# Editing a minibinder against a glycolipid transfer protein domain

The target is a glycolipid transfer protein domain-containing protein from Mesangiospermae.

Target sequence: MLLTDCSPLIFALQRLESRYLSTPSEFNFLYSMVRVEVEANTAKASSSCTNGLLWLTRAMDFLVELFRNLLEHPDWTMSEACTDSYKKTLKKWHGWLASSSFTLAMKLAPDRKKFMEVIGGSGDLNDDIEKFCTTFNPLLEENHKFLVRSSIV

Starting binder: NKFKVFIYIMVLAMGPGPPSPRSLRLIADLLEDILDDEDEDDDDDDDEEIREALDIVKEMLEEAEKA

Here is the predicted structure of the unmutated complex.
Amino acid sequence: MLLTDCSPLIFALQRLESRYLSTPSEFNFLYSMVRVEVEANTAKASSSCTNGLLWLTRAMDFLVELFRNLLEHPDWTMSEACTDSYKKTLKKWHGWLASSSFTLAMKLAPDRKKFMEVIGGSGDLNDDIEKFCTTFNPLLEENHKFLVRSSIV
Amino acid sequence: NKFKVFIYIMVLAMGPGPPSPRSLRLIADLLEDILDDEDEDDDDDDDEEIREALDIVKEMLEEAEKA
């Protein structure tokens, strides 16, 4: 995982990817914690494990769609790719002030080429992006199905 | 640097709610540091983008503090 200059978020996402790939049984533990919180009527608290899983799943939806856009639309700018992903995944869960964070980010968005250079290093970035998307798509689908069955979504 | 600030704001934008006033003040401080520090090697377009971002942050901070 080569992200040498990245923010704590990118570092955390790489750790999460590594954990998802190496220990699928930890998802069963997370689901059991959600079930406990649902039975205790604490699942909707902002500090709950359930709320954490929900928003992590939503954030990963955004990232998977963003990287898919970059892979499938080589002529899109970073702003175009991010905006399309945001509209499809996160925007519906945000009010106007939270949406302003996205607008702010777009003012600072790097060129597509610079973004790819920083996150990709010297490797074949398209192959890494494809593996990321294909690895996480089914996991996110399972999370969503679980959250729906648990009446969280 | 500008890229790290972009990533930090994206992290906040992926979260459940608006950034806290504390987070907004941190972003403003980081952007001001970039403007102060030394964009001597590349000055003009980056500075303008950063000033526009600062304006947005200040508006967001004013709105967040009205609550």
């Amino acid at each position: 995982m080569l992200l040498t200059d990245c923010s704590p978020l990118i570092f955390a996402l790489q750790r999460l990817e590594s954990r998802y790939l190496s220990t699928p049984s930890e998802f069963n533990f997370l689901y059991s914690m959600v079930r406990v919180e649902v039975e205790a009527n604490t699942a909707k608290a902002s500090s709950s494990c359930t709320n954490g899983l929900l928003w992590l799943t939503r954030a990963m939806d955004f990232l998977v769609e963003l990287f898919r856009n970059l892979l499938e639309h080589p002529d899109w700018t970073m702003s175009e790719a991010c905006t399309d992903s945001y509209k499809k995944t996160l925007k519906k869960w945000h009010g106007w002030l939270a949406s302003s964070s996205f607008t702010l980010a777009m003012k600072l968005a790097p060129d597509r080429k610079k973004f790819m250079e920083v996150i990709g290093g010297s490797g074949d970035l398209n192959d890494d992006i494809e593996k990321f998307c294909t690895t996480f798509n089914p996991l996110l689908e399972e999370n969503h199905k679980f959250l729906v069955r648990s009446s969280i979504v | 640097n500008k890229f790290k600030v972009f990533i930090y704001i994206m992290v906040l934008a992926m979260g459940p709610g608006p950034p806290s006033p504390r987070s907004l003040r941190l972003i403003a401080d980081l952007l001001e540091d970039i403007l102060d520090d030394e964009d001597e090697d590349d000055d003009d377009d980056d500075d303008e983008e950063i000033r526009e971002a600062l304006d947005i942050v200040k508006e967001m901070l004013e709105e967040a503090e009205k609550a």

All structures and binding effects described here are computed predictions, not measurements.

## Round 1: Ala64Gly

Binder Ala64, in helix 3, only grazes target Leu97. What does Ala64Gly do?

Prediction: The edit is predicted to be neutral, so the starting design remains the running best. Gly64 has no steady target contact, and binder Met60 leaves target Leu104. The alanine methyl group probably contributes little.

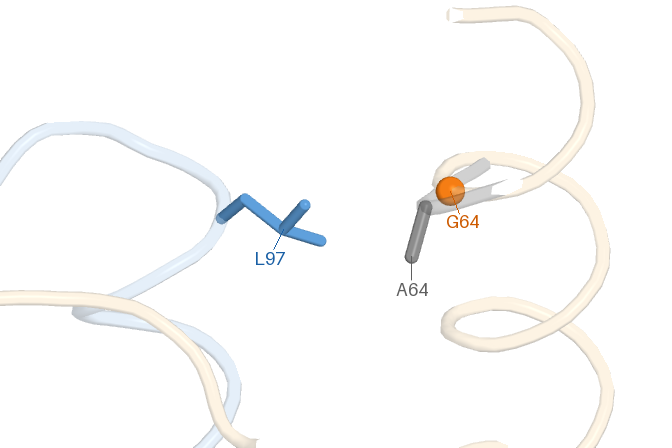
Ala64Gly near target Leu97, with the old side chain in gray, the new one in orange and target residues in blue. Each close-up shows one of several predicted models, with close polar atoms joined by dashes; a bond that most other predictions lack is treated as absent in the text.

## Round 2: Ile27Leu

Binder Ile27, in helix 2, brushes target Leu104. How does Ile27Leu fare?

Prediction: The calculation disfavors it, and Ile27 stays. Leu27 is just as marginal a contact. Binder Ile9 gains target Leu108, but binder Val5 and Leu31 lose it, and Met60 loses target Leu104. Moving the side chain's branch may disturb how the binder's helices fit together.

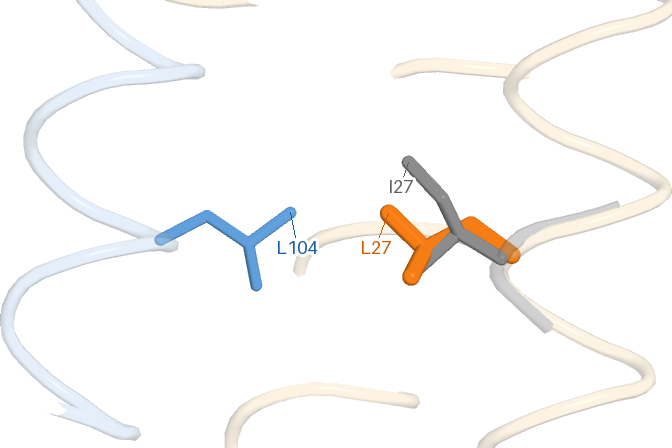
Ile27Leu near target Leu104.

## Round 3: Ala53Ile

Binder Ala53, in helix 3, rests against target Leu108. What follows from Ala53Ile?

Prediction: The edit is expected to reduce affinity and is dropped. Ile53 reaches target Leu104, Lys107 and Leu108, and binder Met10 gains target Met106. However, binder Pro18, Leu31 and Met60 lose target Ala98, Leu108 and Leu104, respectively. The extra bulk may wedge neighboring side chains away.

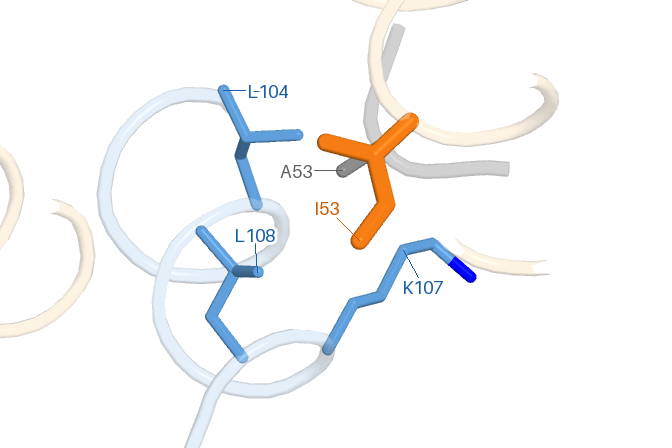
Ala53Ile with target Leu104, Lys107 and Leu108.

## Round 4: Phe3Met

Binder Phe3, in helix 1, packs against target Pro110, Phe115 and Val118. What is the effect of Phe3Met?

Prediction: Computed binding is about the same, and Phe3 is retained. Met3 keeps these partners and adds target Lys114, while binder Phe6 gains target Phe115. This patch seems to accept a flexible hydrophobic chain as readily as a ring.

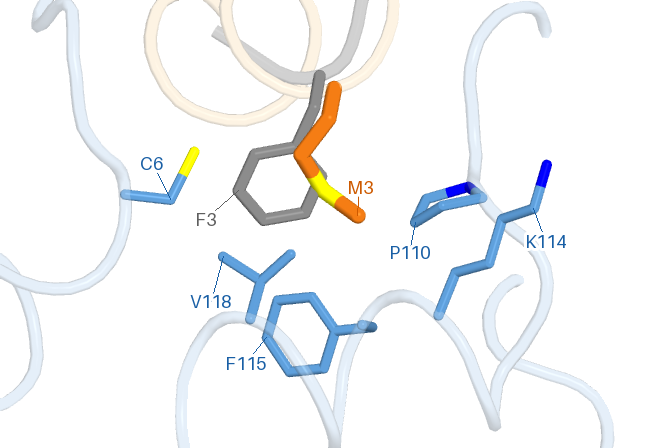
Phe3Met with target Pro110, Lys114, Phe115 and Val118.

## Round 5: Glu49Ser

Binder Glu49, in helix 3, lies at the fringe of target Lys107 and Leu108. How does Glu49Ser compare?

Prediction: The edit is computed to be favorable and enters the running best. Ser49 remains at the fringe, and binder Met60 loses target Leu104, so the contacts do not explain the gain. Removing a negative charge from a very acidic stretch of the binder may ease internal repulsion.

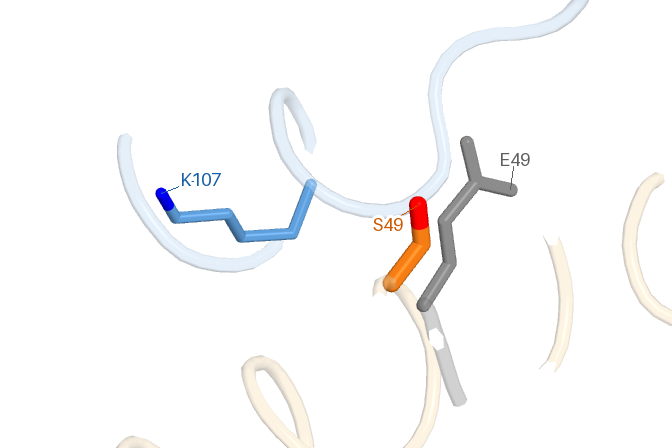
Glu49Ser near target Lys107.

## Round 6: Lys2Tyr and Pro18Leu

Binder Lys2, in helix 1, touches target Leu108, and the binder's loop residue Pro18 lies on target Leu97 and Ala98. What happens with Lys2Tyr and Pro18Leu together?

Prediction: This variant is expected to be a weaker binder and is set aside. Tyr2 still touches target Leu108 and adds a hydrogen bond to its backbone, while Leu18 keeps only Leu97. Binder Val5 loses target Leu108, and Met60 loses target Leu97. The loop may miss proline's rigidity, but either edit could be responsible.

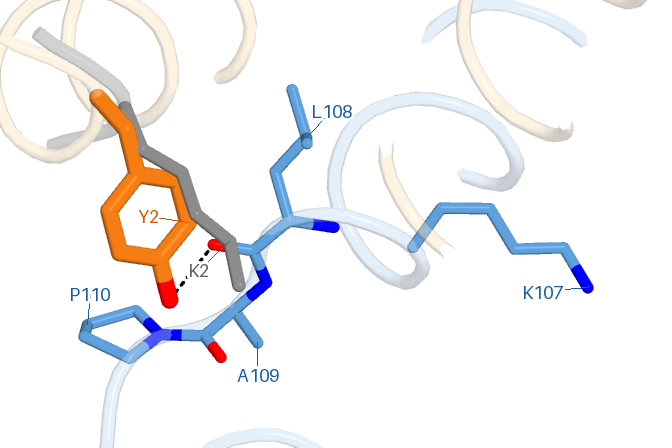
Lys2Tyr with target Lys107, Leu108, Ala109 and Pro110.

## Round 7: Ala13Leu and Pro16Tyr

Binder Ala13, in helix 1, sits against target Ser101 and Phe102, and Pro16, in the following loop, meets target Trp55. How do Ala13Leu and Pro16Tyr fare?

Prediction: The pair is predicted to be deleterious, leaving the running best unchanged. Leu13 adds target Ala98 and His94, hydrogen bonding to the latter through its own backbone, and Tyr16 adds target Ser46 and Asn51. Yet binder Gly15 loses its hydrogen bond to His94, while Met10 and Met14 lose target Ala105 and Leu90, respectively. One or both larger residues may shift the end of helix 1 out of place.

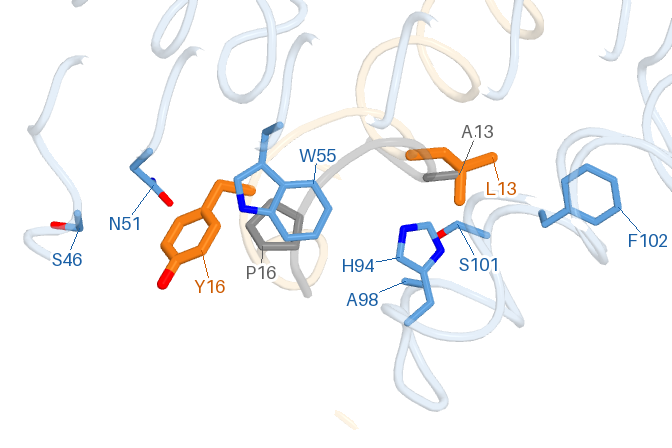
Ala13Leu and Pro16Tyr with target Ser46, Asn51, Trp55, His94, Ala98, Ser101 and Phe102.

## Round 8: Phe6Leu and Met14Ile

In binder helix 1, Phe6 covers target Ala105, Leu108, Ala109 and Pro110, while Met14 nestles among target Ala59, Phe62, Leu63 and Leu90. What comes of Phe6Leu with Met14Ile?

Prediction: The calculation strongly disfavors the pair, and neither edit is kept. Leu6 retains the same partners, but Ile14 no longer reaches Ala59 or Leu63. Binder Phe3, Val5 and Pro18 also lose contacts. Shorter, branched isoleucine probably underfills the pocket, though the missing ring at position 6 may matter too.

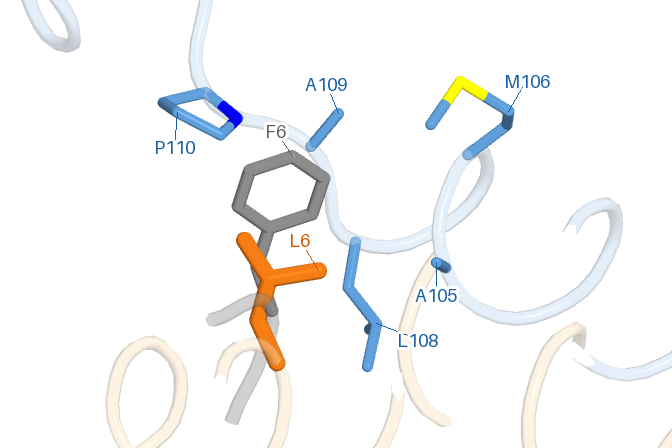
Phe6Leu with target Ala105, Met106, Leu108, Ala109 and Pro110.

## Round 9: Met10Gln and Pro18Lys

Binder Met10, in helix 1, contacts target Phe62 and Ala105, and binder Pro18 contacts target Leu97 and Ala98. What do Met10Gln and Pro18Lys do?

Prediction: A large drop in affinity is expected, so both are discarded. Gln10 keeps Phe62 but trades Ala105 for Phe102, Lys18 loses Ala98, and binder Pro19 moves from target Ser101 to Leu97. A polar amide and a charge are plausibly poor matches for these nonpolar surfaces, although their effects cannot be separated.

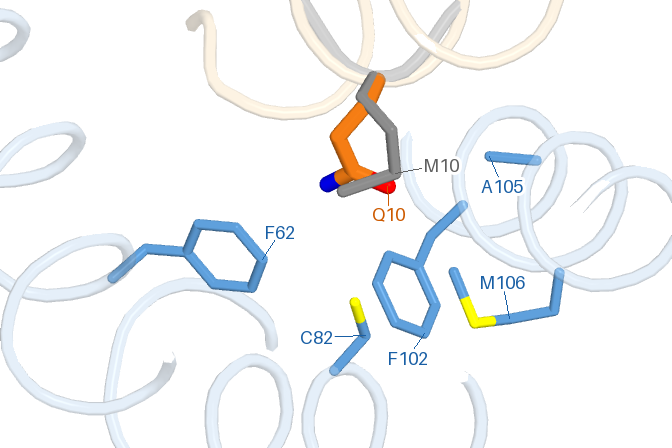
Met10Gln with target Phe62, Cys82, Phe102, Ala105 and Met106.

## Round 10: Lys2Ile and Met10Gln

Binder Lys2 leans on target Leu108, and binder Met10 on target Phe62 and Ala105. How does Met10Gln fare alongside Lys2Ile?

Prediction: The combination is computed to be unfavorable and is not carried forward. Ile2 preserves the Leu108 contact, whereas Gln10 touches only Phe62. Both variants containing Gln10 fall behind, suggesting a cost for burying its amide, but neither tests it alone.

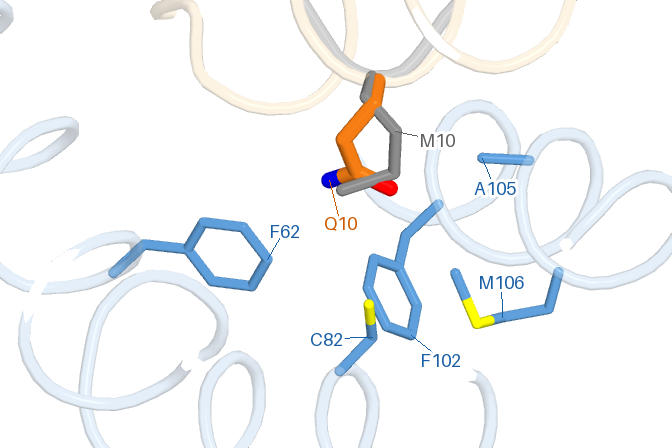
Met10Gln with target Phe62, Phe102 and Ala105.

## Round 11: Ile56Thr

Binder Ile56, in helix 3, lies against target Leu104 and Lys107. What is the effect of Ile56Thr?

Prediction: Weaker binding is expected, so Ile56 stays. Thr56 keeps both partners, but a salt bridge between binder Glu52 and target Lys107 disappears. Binder Met60 shifts from target Leu97 to Leu104, and binder Tyr8 gains target Leu2. Smaller, polar threonine probably covers Leu104 and the lysine's hydrocarbon stem less well.

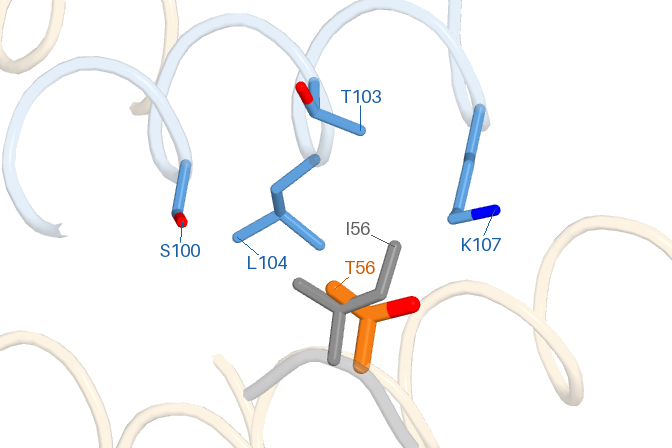
Ile56Thr with target Ser100, Thr103, Leu104 and Lys107.

## Round 12: Ile50Phe

Binder Ile50, in helix 3, only just reaches target Leu108. How does Ile50Phe compare?

Prediction: The edit is disfavored by the calculation and left out. Phe50 does pack against Leu108, but binder Lys2 and Val5 both lose it. The ring may crowd helix 1 away from this shared leucine.

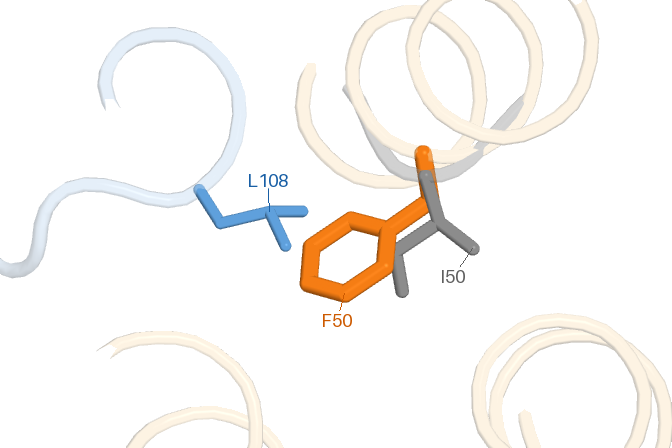
Ile50Phe beside target Leu108.

## Round 13: Phe6Asn and Ala13Gly

Binder Phe6 spans target Ala105, Leu108, Ala109 and Pro110, and binder Ala13 meets target Ser101 and Phe102. What follows from Phe6Asn with Ala13Gly?

Prediction: The pair is predicted to be strongly deleterious, and the running best stands. The binder cannot be placed reliably on the target, so no new contacts can be described. Both edits remove nonpolar surface and introduce poorer helix formers, which may undermine helix 1.

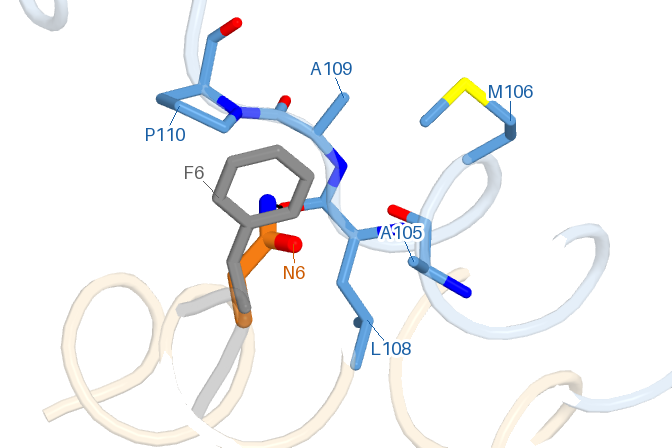
Phe6Asn with target Ala105, Met106, Leu108, Ala109 and Pro110.

## Round 14: Leu31Ile and Ala64Leu

Binder Leu31, in helix 2, contacts target Leu108, while Ala64 has no steady target contact in the running best. What happens with Leu31Ile and Ala64Leu?

Prediction: The pair is expected to enhance affinity, and both edits join Glu49Ser in the running best. Ile31 holds on to Leu108, and Leu64 reaches target Leu97. Binder Ile50, Ala53 and Ile56 gain target Leu108, Lys107 and Thr103, respectively. Helix 3 appears to seat more closely, though neither edit can be credited alone.

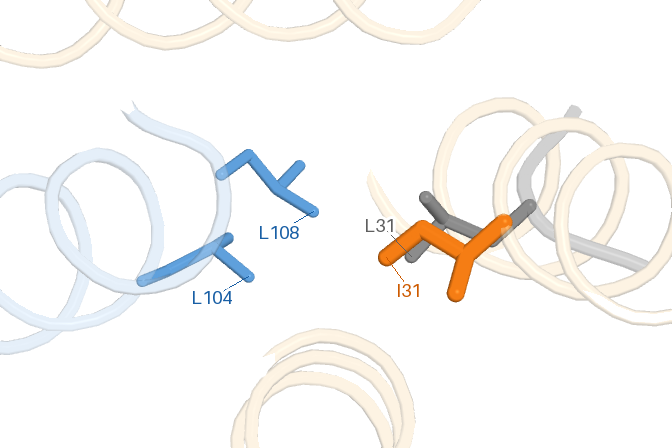
Leu31Ile with target Leu104 and Leu108.

## Round 15: Gly15Asn

The backbone of binder Gly15, in the loop after helix 1, hydrogen bonds to target His94. What does Gly15Asn do?

Prediction: The calculation shows little change, and Gly15 is retained. Asn15 makes the same backbone bond, while binder Met10 gains target Met106 and binder Lys4 loses target Asp5. Asparagine can adopt many of glycine's turn conformations, which may explain the tolerance.

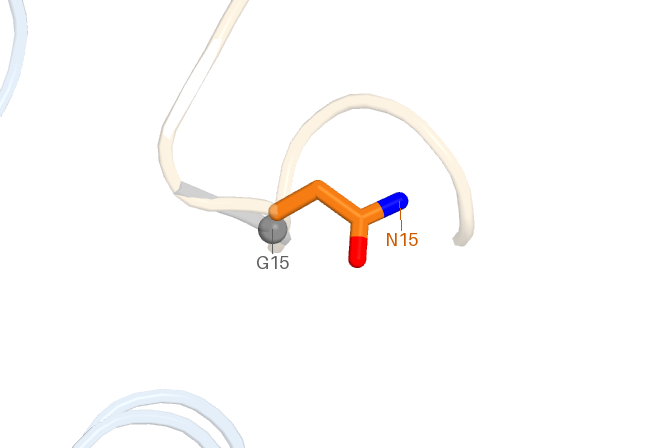
Gly15Asn, with no target residue close enough to be drawn.

## Round 16: Phe3Met and Ile9Gly

Binder Phe3 now contacts target Cys6, Pro110, Phe115 and Val118, and Ile9, also in helix 1, contacts target Leu104 and Ala105. How do Phe3Met and Ile9Gly fare together?

Prediction: This variant is expected to be a much weaker binder, so neither edit is adopted. Met3 exchanges Cys6 for Lys114, and Gly9 merely skims target Ser101 and Ala105. Since Phe3Met alone is neutral in an earlier design, Ile9Gly is the likelier cause, probably by leaving a gap and loosening the helix.

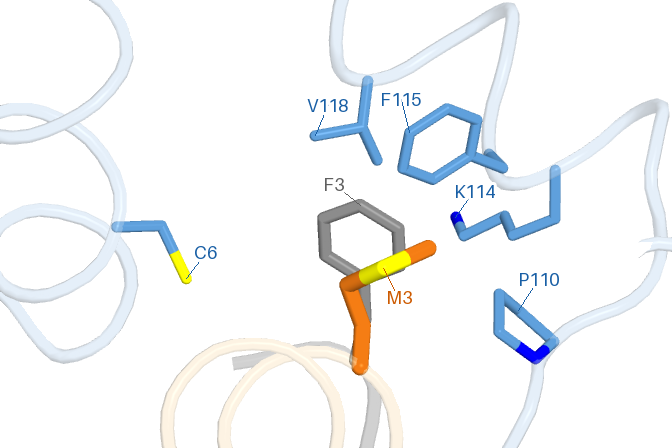
Phe3Met with target Cys6, Pro110, Lys114, Phe115 and Val118.

## The final design

The best design overall carries Leu31Ile, Glu49Ser and Ala64Leu. The calculation strongly favors it over the start, and its interface is predicted with confidence.

Final binder: NKFKVFIYIMVLAMGPGPPSPRSLRLIADLIEDILDDEDEDDDDDDDESIREALDIVKEMLEELEKA

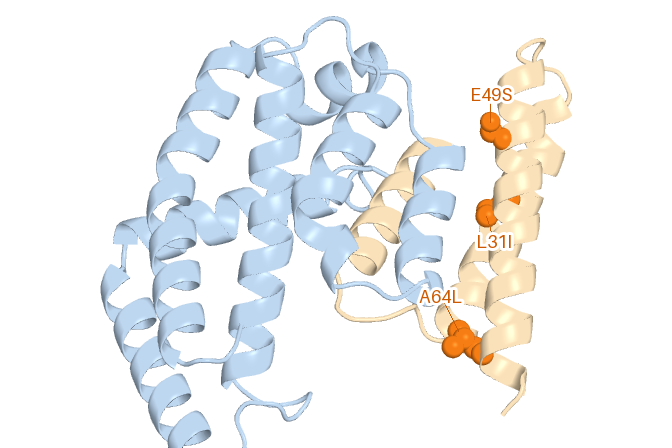
The final complex, with the target in pale blue, the binder in pale orange and side chains that differ from the start as orange spheres.

## What this target wants from a binder

The predictions favor a largely hydrophobic face on binder helix 1: Phe or Met at position 3 against target Phe115 and Val118, Phe6 and Ile9 around target Ala105, and long, flexible Met10 and Met14 beside target Phe62. They also favor keeping small Ala13, Pro16 and Pro18, with Gly or Asn at 15 for the backbone bond to target His94. Apart from positions 3 and 15, this advice rests on paired edits.

Binder helices 2 and 3 cover target Leu97, Leu104, Lys107 and Leu108. Here the predictions favor Ile27 and Ile50, a small Ala53, a nonpolar Ile56, Ser over Glu at 49, and Ile31 together with Leu64.

They disfavor polar residues or glycine in the hydrophobic face, and extra bulk at binder positions 50 and 53, where a new contact with the target comes at the expense of existing ones.